Our target is a bacterial DUF86 domain-containing protein, with this sequence: MKTNEVYLRHILDAIQQIESYTSGIDREEFRSDRMRQDAVIRQIEVIGEASRQVSDDFQEEHNTIPWADIIGMRNRIAHDYTNVDLDIVWEVIHHDMPTLKDTVKRIFE

Our starting binder is an antibody Fv, with these two chains: VH: QVQLVQSGAEVKKPGASVKVSCKASGYTFTKFAIHWVRQAPGQGLEWMGYIIPQFGITKYNEKFRGKATMTSDTSASTAYMELSSLRSDDTAVYYCARNGSKSQALLYWGQGTTVTVSS VL: DIVMTQSPSTLSASVGDRVTITCKASQDIGGSLAWYQQKPGKAPKLLISDASKLQSGVPSRFSGSGSGTEFTLTISSLQPDDFATYFCQQTFFNVATFGQGTKLEIK

Predicted complex (target, then binder):
Amino acid sequence: MKTNEVYLRHILDAIQQIESYTSGIDREEFRSDRMRQDAVIRQIEVIGEASRQVSDDFQEEHNTIPWADIIGMRNRIAHDYTNVDLDIVWEVIHHDMPTLKDTVKRIFE
Amino acid sequence: QVQLVQSGAEVKKPGASVKVSCKASGYTFTKFAIHWVRQAPGQGLEWMGYIIPQFGITKYNEKFRGKATMTSDTSASTAYMELSSLRSDDTAVYYCARNGSKSQALLYWGQGTTVTVSS
Amino acid sequence: DIVMTQSPSTLSASVGDRVTITCKASQDIGGSLAWYQQKPGKAPKLLISDASKLQSGVPSRFSGSGSGTEFTLTISSLQPDDFATYFCQQTFFNVATFGQGTKLEIK
């Protein structure tokens, strides 16, 4: 049985992997690199699965985290790689993931 | 009963600033983000951003970055939004809102604060 | 940015009518859509979240449907209290985009 802390650690580790995969590249480089796109999408799936495993009570206690969006994100990007989901993926990893990371880190403190 | 009560209407000259307050009650203030939404006269709704009061973490719609500054005072269960360098096109009703449980949809709304910028 | 386009901009109807309001997203947003009702001088009121989940206390004559890029709000039998402006909003992570609104008026 894993605790909520273990799942939160998985979320943090996956965000750090996404940051590593996208460090130093711009949107255009991301859009042209299928292997990198697949790696990022894989980590988004890890974040979603770890979030699903976090207890309902914990999710209610930390309602500032968008649990439903995180859990459902892979379904929203199951679209192929042509454009729409890549723009959403880019926005999420650059504008929403930092906030999620900071929030989860502050919970550990 | 969840309630968001905003500060009163403001009339300002161009170049001034204004700080709108949003006092929350009926729930644990630190458990939810506070969102800000504006509505210019006769126009639709625009999401401006949110603040997570527990940690002071903010997210801004890029349109309003540099114009709006969101803060909070957890001891007073109050969120604030300051608008700087006001122009006439900042004239609008400004709402604070809170999302529902396990949802990003805005379930609870303040009554709105009218900010009028005129020379 | 995802553009949310509502149609029609204005709708005239009579009490008892079935009315339908459409919201189109410029990109696939799954089911991450909310509907709001707003009356003059009042804050918006949440009607529907997640495209079809009726908010507690909202009359069952309101329903939502759709996924992906096209969504519909339906009022099955219009009541006097339903004359208002209706907004859709995409709610996926980036809670940034409302539709321009649909004004529902008495015919």

The site is mostly helical, and takes in a target loop running from N63 to P66. The heavy chain, HC, meets that loop and the helical surface from D96 to I107. The light chain, LC, covers P66 and a neighbouring patch that includes D69, I70, M73, R76 and V92.

Binder residues carry HC or LC, unmarked residues belong to the target, and numbering runs sequentially along each chain, with no antibody scheme. All the structures and binding effects here are computed, not measured, and may be mistaken. Each candidate is built on the best design so far, which we call the parent.

We begin with F to E at LC position 92, in CDR-L3, where the phenylalanine rests against the target's R76, I88 and V92. If this substitution were made, binding would probably be severely compromised. The binder can no longer be placed reliably on the target. A likely reason is that a carboxylate is costly to bury beside isoleucine and valine. We keep the starting design.

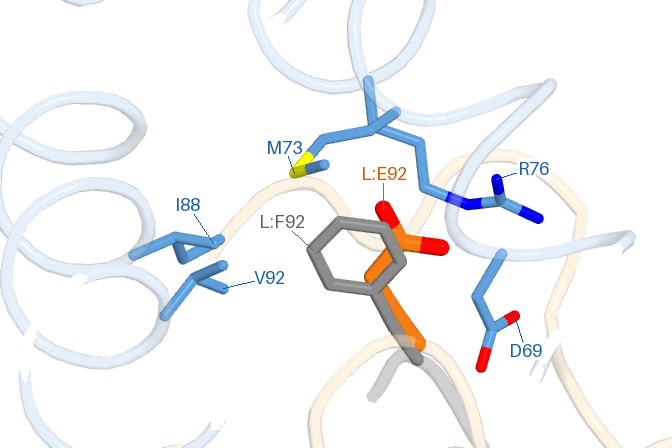
F to E at LC position 92, overlaid on the parent's pose, with the old side chain gray, the new one orange, and target residues including R76, I88 and V92 blue. Dashes in these pictures mark polar contacts in a single prediction; the text counts only contacts that most of the models share.

Now take I to T at HC position 52, in CDR-H2. This isoleucine lies against T64 in the target loop. After the substitution, the binder is predicted to show a large loss in affinity relative to the parent. No dependable pose emerges. Threonine is also branched, but smaller and more polar, so the spot seems to need nonpolar bulk.

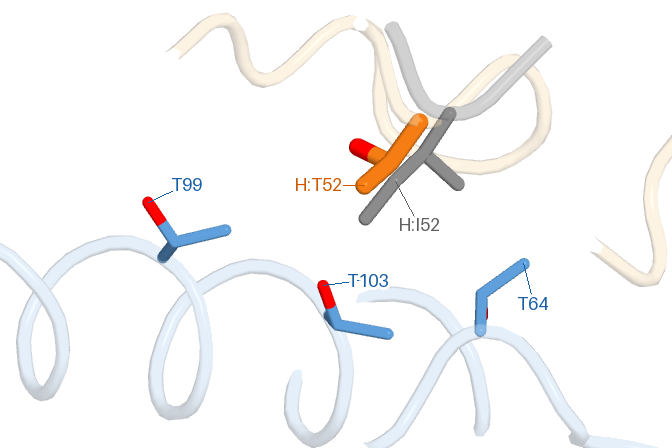
I to T at HC position 52, overlaid on the parent's pose near the target's T64, T99 and T103.

In CDR-H1, we have T to L at HC position 30, where the threonine only grazes T64. This candidate should, by prediction, bind about as well as the parent. The leucine finds no lasting contact, while elsewhere LC S32 gains a hydrogen bond to D69. The position is probably too peripheral to matter much, and the parent stays.

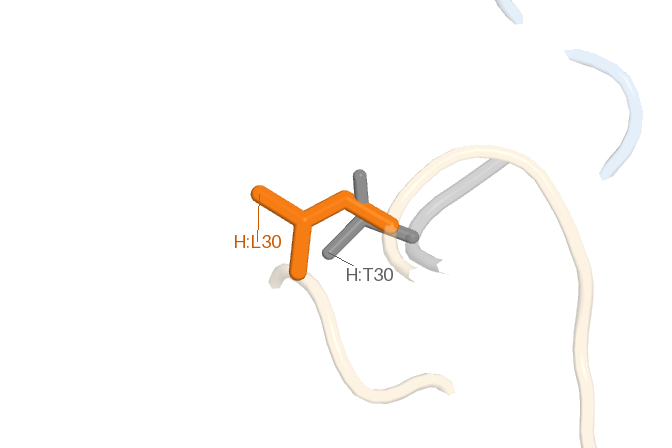
T to L at HC position 30, with no target residue near enough to draw.

Next comes T to L at HC position 58, in CDR-H2, where the threonine makes no consistent contact with the target. With this substitution, predicted binding would be badly compromised. The pose becomes uncertain, and the contacts don't explain why. Perhaps the threonine helps shape the strand carrying HC I57 and HC K59, which do touch the target.

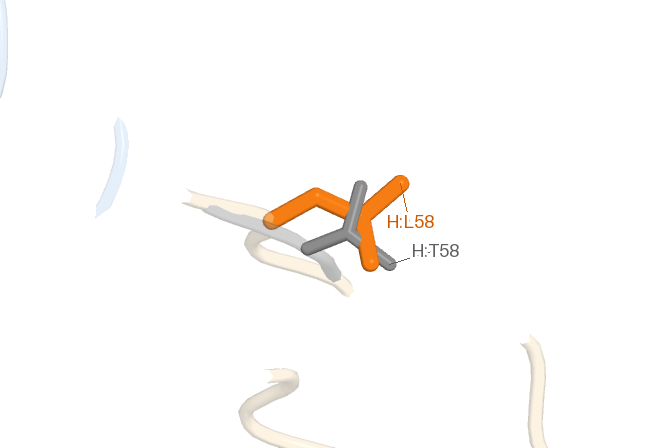
T to L at HC position 58, overlaid on the parent's pose, with no target residue in drawing range.

Over in CDR-L1, consider D to E at LC position 28. The aspartate brushes the target's H79 and I88. After this substitution, we expect rough parity in affinity with the parent. The glutamate skims R76 and H79, so the same charge on a longer arm apparently adds little. It isn't carried forward.

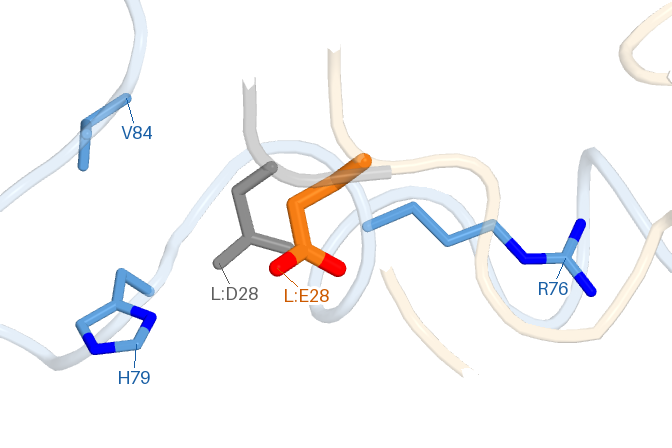
D to E at LC position 28, with the target's R76, H79 and V84.

We turn to CDR-H3 and Q to D at HC position 104, where the glutamine lightly touches P66 and D69. This candidate is predicted to bind far less tightly than the parent. It has no convincing placement, plausibly because the new negative charge sits near the target's own D69.

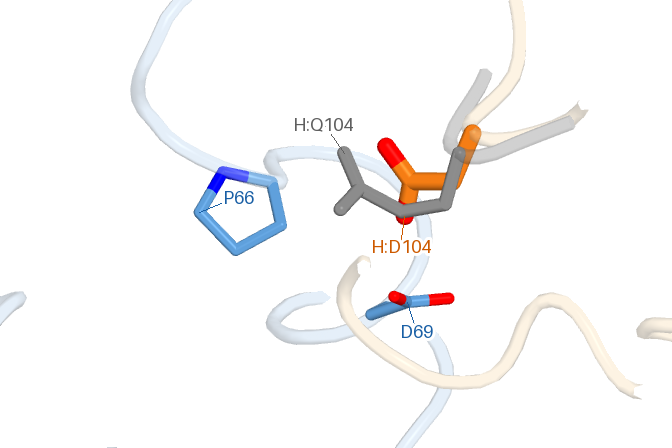
Q to D at HC position 104, overlaid on the parent's pose beside the target's P66 and D69.

What about K to S at HC position 59? This CDR-H2 lysine forms a salt bridge with D96. If it were replaced this way, modelled binding would be greatly weakened. The complex loses its well-defined pose. Serine has neither the charge nor the reach of lysine, and either could be what is missed.

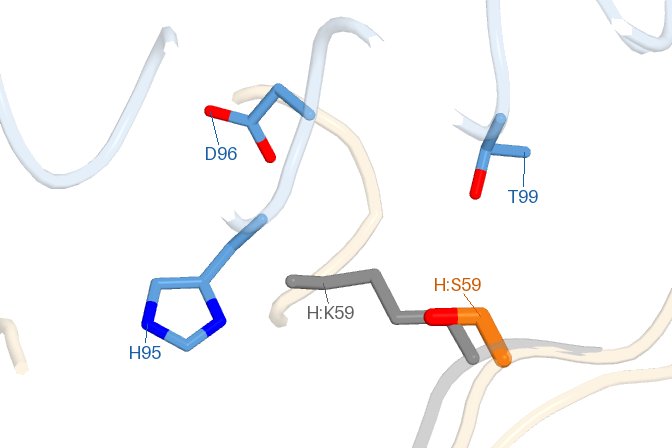
K to S at HC position 59, with the target's H95, D96 and T99.

Still on the starting design, we come to Q to R at HC position 104, the glutamine at the edge of P66 and D69. After this substitution, the binder is predicted to show a large gain in affinity. The arginine hydrogen-bonds to both the backbone and the side chain of N63, and leans on P66. HC S101 gains a backbone hydrogen bond to N63, while LC F93 loses contact with V92. The likely benefit is a firmer hold on the target loop, with a charge that suits this acidic neighbourhood. This candidate becomes the parent.

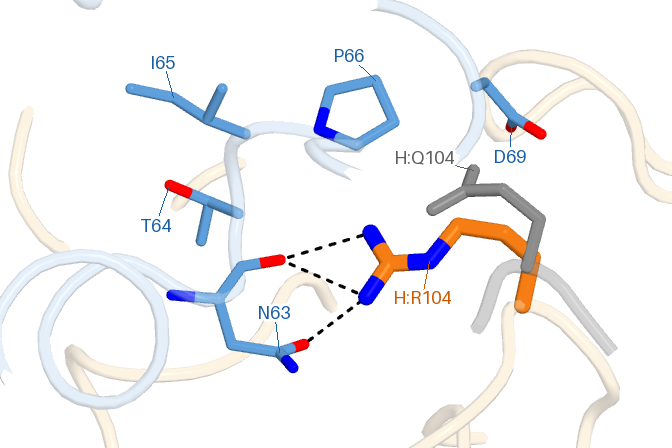
Q to R at HC position 104, with the target's N63 through P66 and D69.

Here are two substitutions together: I to L at LC position 29 and F to R at LC position 92. The isoleucine just reaches R76, and the phenylalanine now sits against D69, R76 and V92. This candidate is expected to bind much less tightly than the parent. Its pose is unresolved, and we can't separate the two effects. Still, both candidates with a charge at LC position 92 fare badly, which suggests the ring matters.

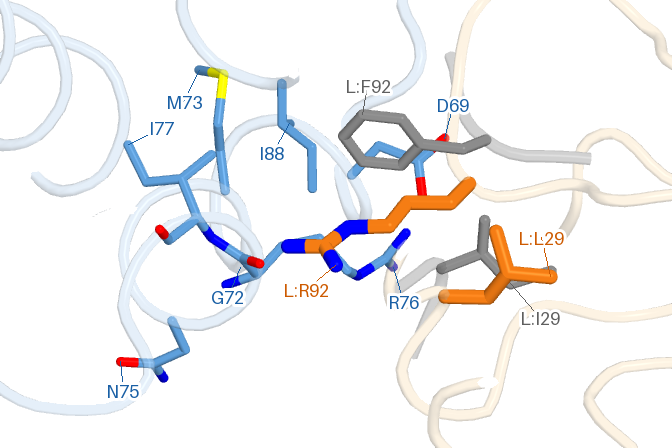
I to L at LC position 29 and F to R at LC position 92, overlaid on the parent's pose near target residues including D69, M73, R76 and I88.

Then there is N to M at LC position 94, in CDR-L3, where the asparagine hydrogen-bonds to the backbone of T64. If this substitution were made, we would expect binding to be compromised. The methionine settles against P66, but its side chain cannot donate that hydrogen bond, and the nonpolar contact seems a poor exchange.

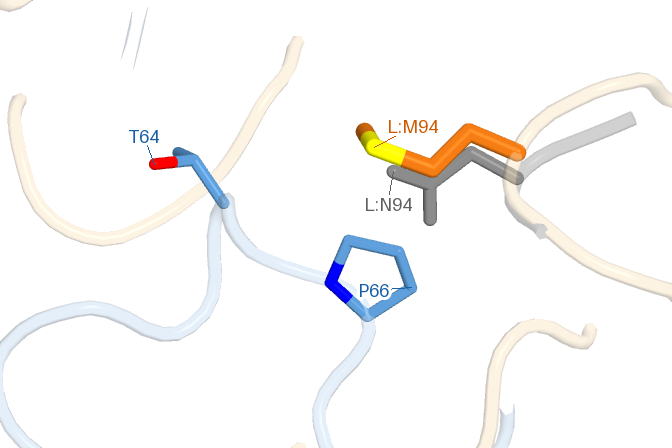
N to M at LC position 94, with the target's T64 and P66.

Back in CDR-H1, we have F to H at HC position 32, whose ring lies against N63. After this substitution, the binder shows a large computed loss in affinity. That is surprising, because histidine keeps the contact and adds a hydrogen bond to N63. The contacts alone don't account for it, though burying a more polar ring may cost more than the bond returns.

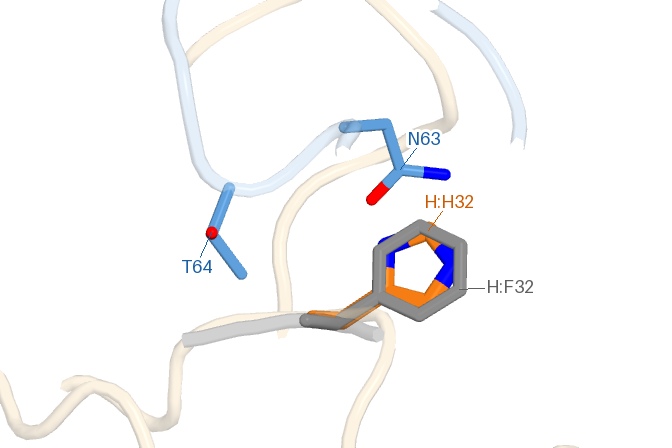
F to H at HC position 32, with the target's N63 and T64.

Now consider F to A at LC position 93. This phenylalanine nestles among P66, D69, I70, M73 and D96, and makes a backbone hydrogen bond to D69. The candidate should, by prediction, bind far less tightly than the parent. No trustworthy pose remains, presumably because a methyl group leaves a largely nonpolar pocket unfilled.

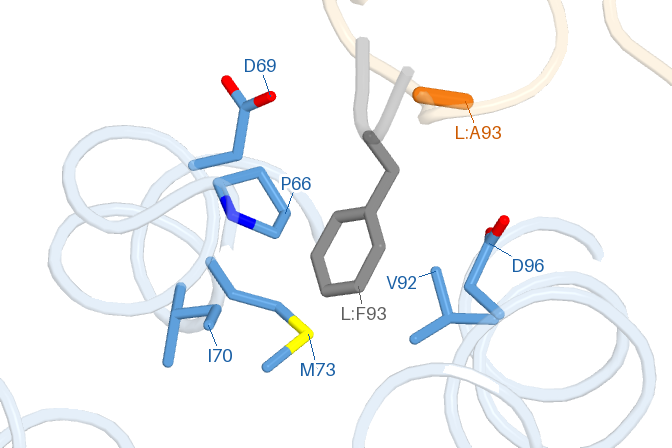
F to A at LC position 93, overlaid on the parent's pose among target residues including P66, I70 and M73.

Next is R to K at HC position 104, where the arginine hydrogen-bonds to N63 and rests on P66. With lysine there, predicted binding would be weakened. Lysine keeps the bonds to N63 but loses P66, while elsewhere LC I29 and LC Q90 pick up contacts with R76. Positive charge alone seems insufficient, and arginine's broad, flat tip may fit the loop better. Arginine stays.

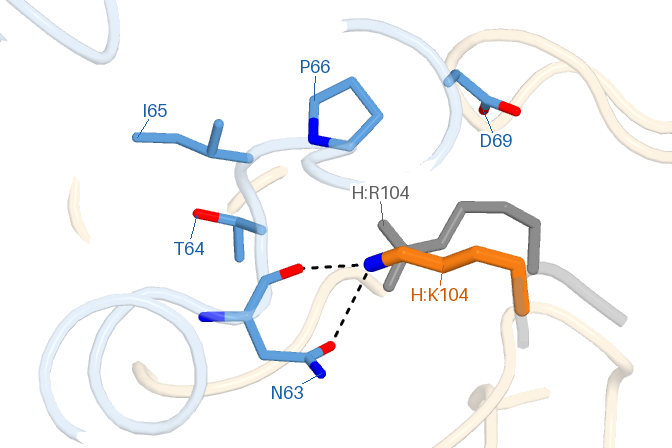
R to K at HC position 104, with the target's N63 through P66 and D69.

We return to CDR-L1 for I to R at LC position 29, where the isoleucine has only a glancing contact with R76. After this substitution, the binder is expected to gain affinity over the parent. The arginine makes a backbone hydrogen bond to R76, lies along I88 and forms a salt bridge with E91, although HC R104 slips off P66. A long nonpolar stem with a charged tip probably suits this mixed surface. This is our new parent.

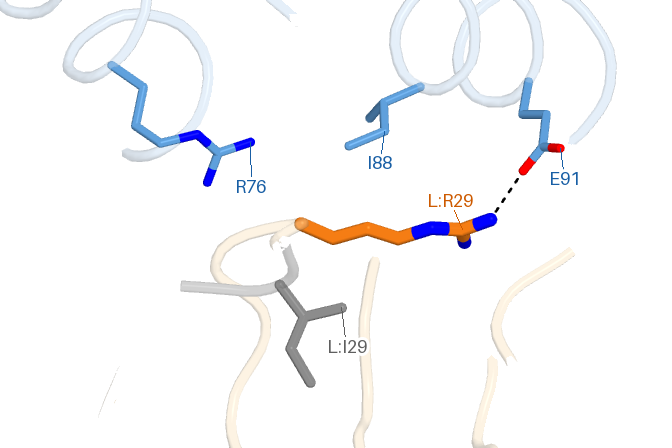
I to R at LC position 29, with the target's R76, I88 and E91.

In CDR-H3, take S to R at HC position 101, where the serine makes a backbone hydrogen bond to N63. This candidate is predicted to bind about as well as the parent. The arginine keeps that bond and adds a salt bridge with E60, which may only repay the cost of ordering a flexible side chain and displacing water. The parent is unchanged.

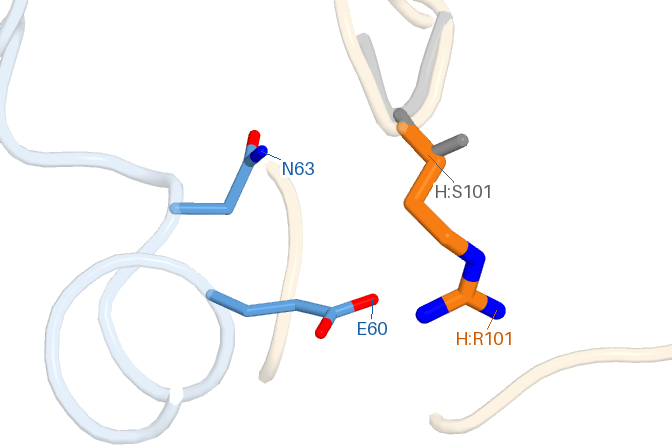
S to R at HC position 101, with the target's E60 and N63.

Now pair A to L at HC position 33 with S to R at HC position 101. The alanine scarcely reaches T64, and the serine has its backbone bond to N63. If both substitutions were made, modelled binding would be improved. The leucine fits against T64, and the arginine both lies against E60 and forms a salt bridge with it, keeping the bond to N63. Since the arginine alone makes little difference, the leucine probably supplies the gain, by itself or in concert with it. Both are kept.

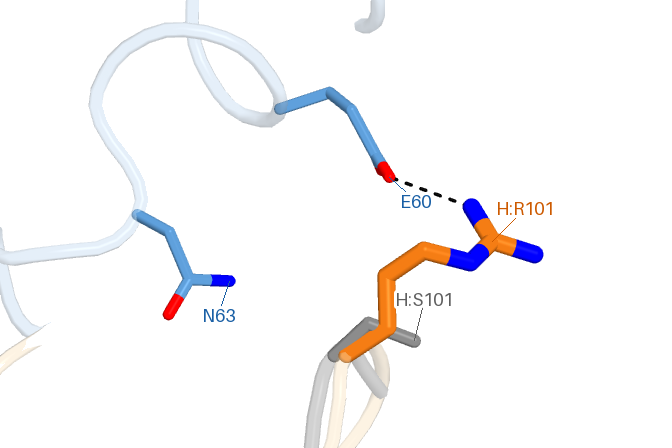
S to R at HC position 101 in the paired candidate, with the target's E60 and N63.

That candidate is the best overall, and is predicted to bind far better than the starting design. It carries A to L at HC position 33, S to R at HC position 101, Q to R at HC position 104 and I to R at LC position 29.

Here is its sequence: VH: QVQLVQSGAEVKKPGASVKVSCKASGYTFTKFLIHWVRQAPGQGLEWMGYIIPQFGITKYNEKFRGKATMTSDTSASTAYMELSSLRSDDTAVYYCARNGRKSRALLYWGQGTTVTVSS VL: DIVMTQSPSTLSASVGDRVTITCKASQDRGGSLAWYQQKPGKAPKLLISDASKLQSGVPSRFSGSGSGTEFTLTISSLQPDDFATYFCQQTFFNVATFGQGTKLEIK

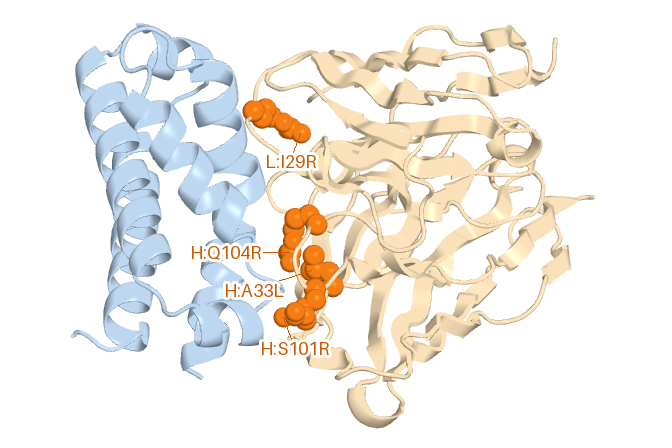
The whole final complex, with the target pale blue, the binder pale orange, and side chains that differ from the start as orange spheres.

So what does this target want? The predictions favor a close hold on its loop, with arginine at HC position 104 bonding to N63, asparagine at LC position 94 bonding to the T64 backbone, and nonpolar support from HC F32, HC L33 and HC I52. They favor aromatic rings at LC positions 92 and 93, over the patch around D69, M73 and V92. HC Y50, HC F55 and HC I57 cover the helix from T99 to I107, though no candidate tests them.

Around that core, they favor long, positive side chains at LC position 29 and HC position 59. Reach may matter as much as charge, since in the final complex neither retains its salt bridge: LC R29 holds R76 and I88, and HC K59 bonds to the backbone of H95.

They argue against shrinking the nonpolar contacts or making them polar, against an acid at LC position 92 or HC position 104, and against leucine in place of HC T58, even though that threonine has no steady hold on the target.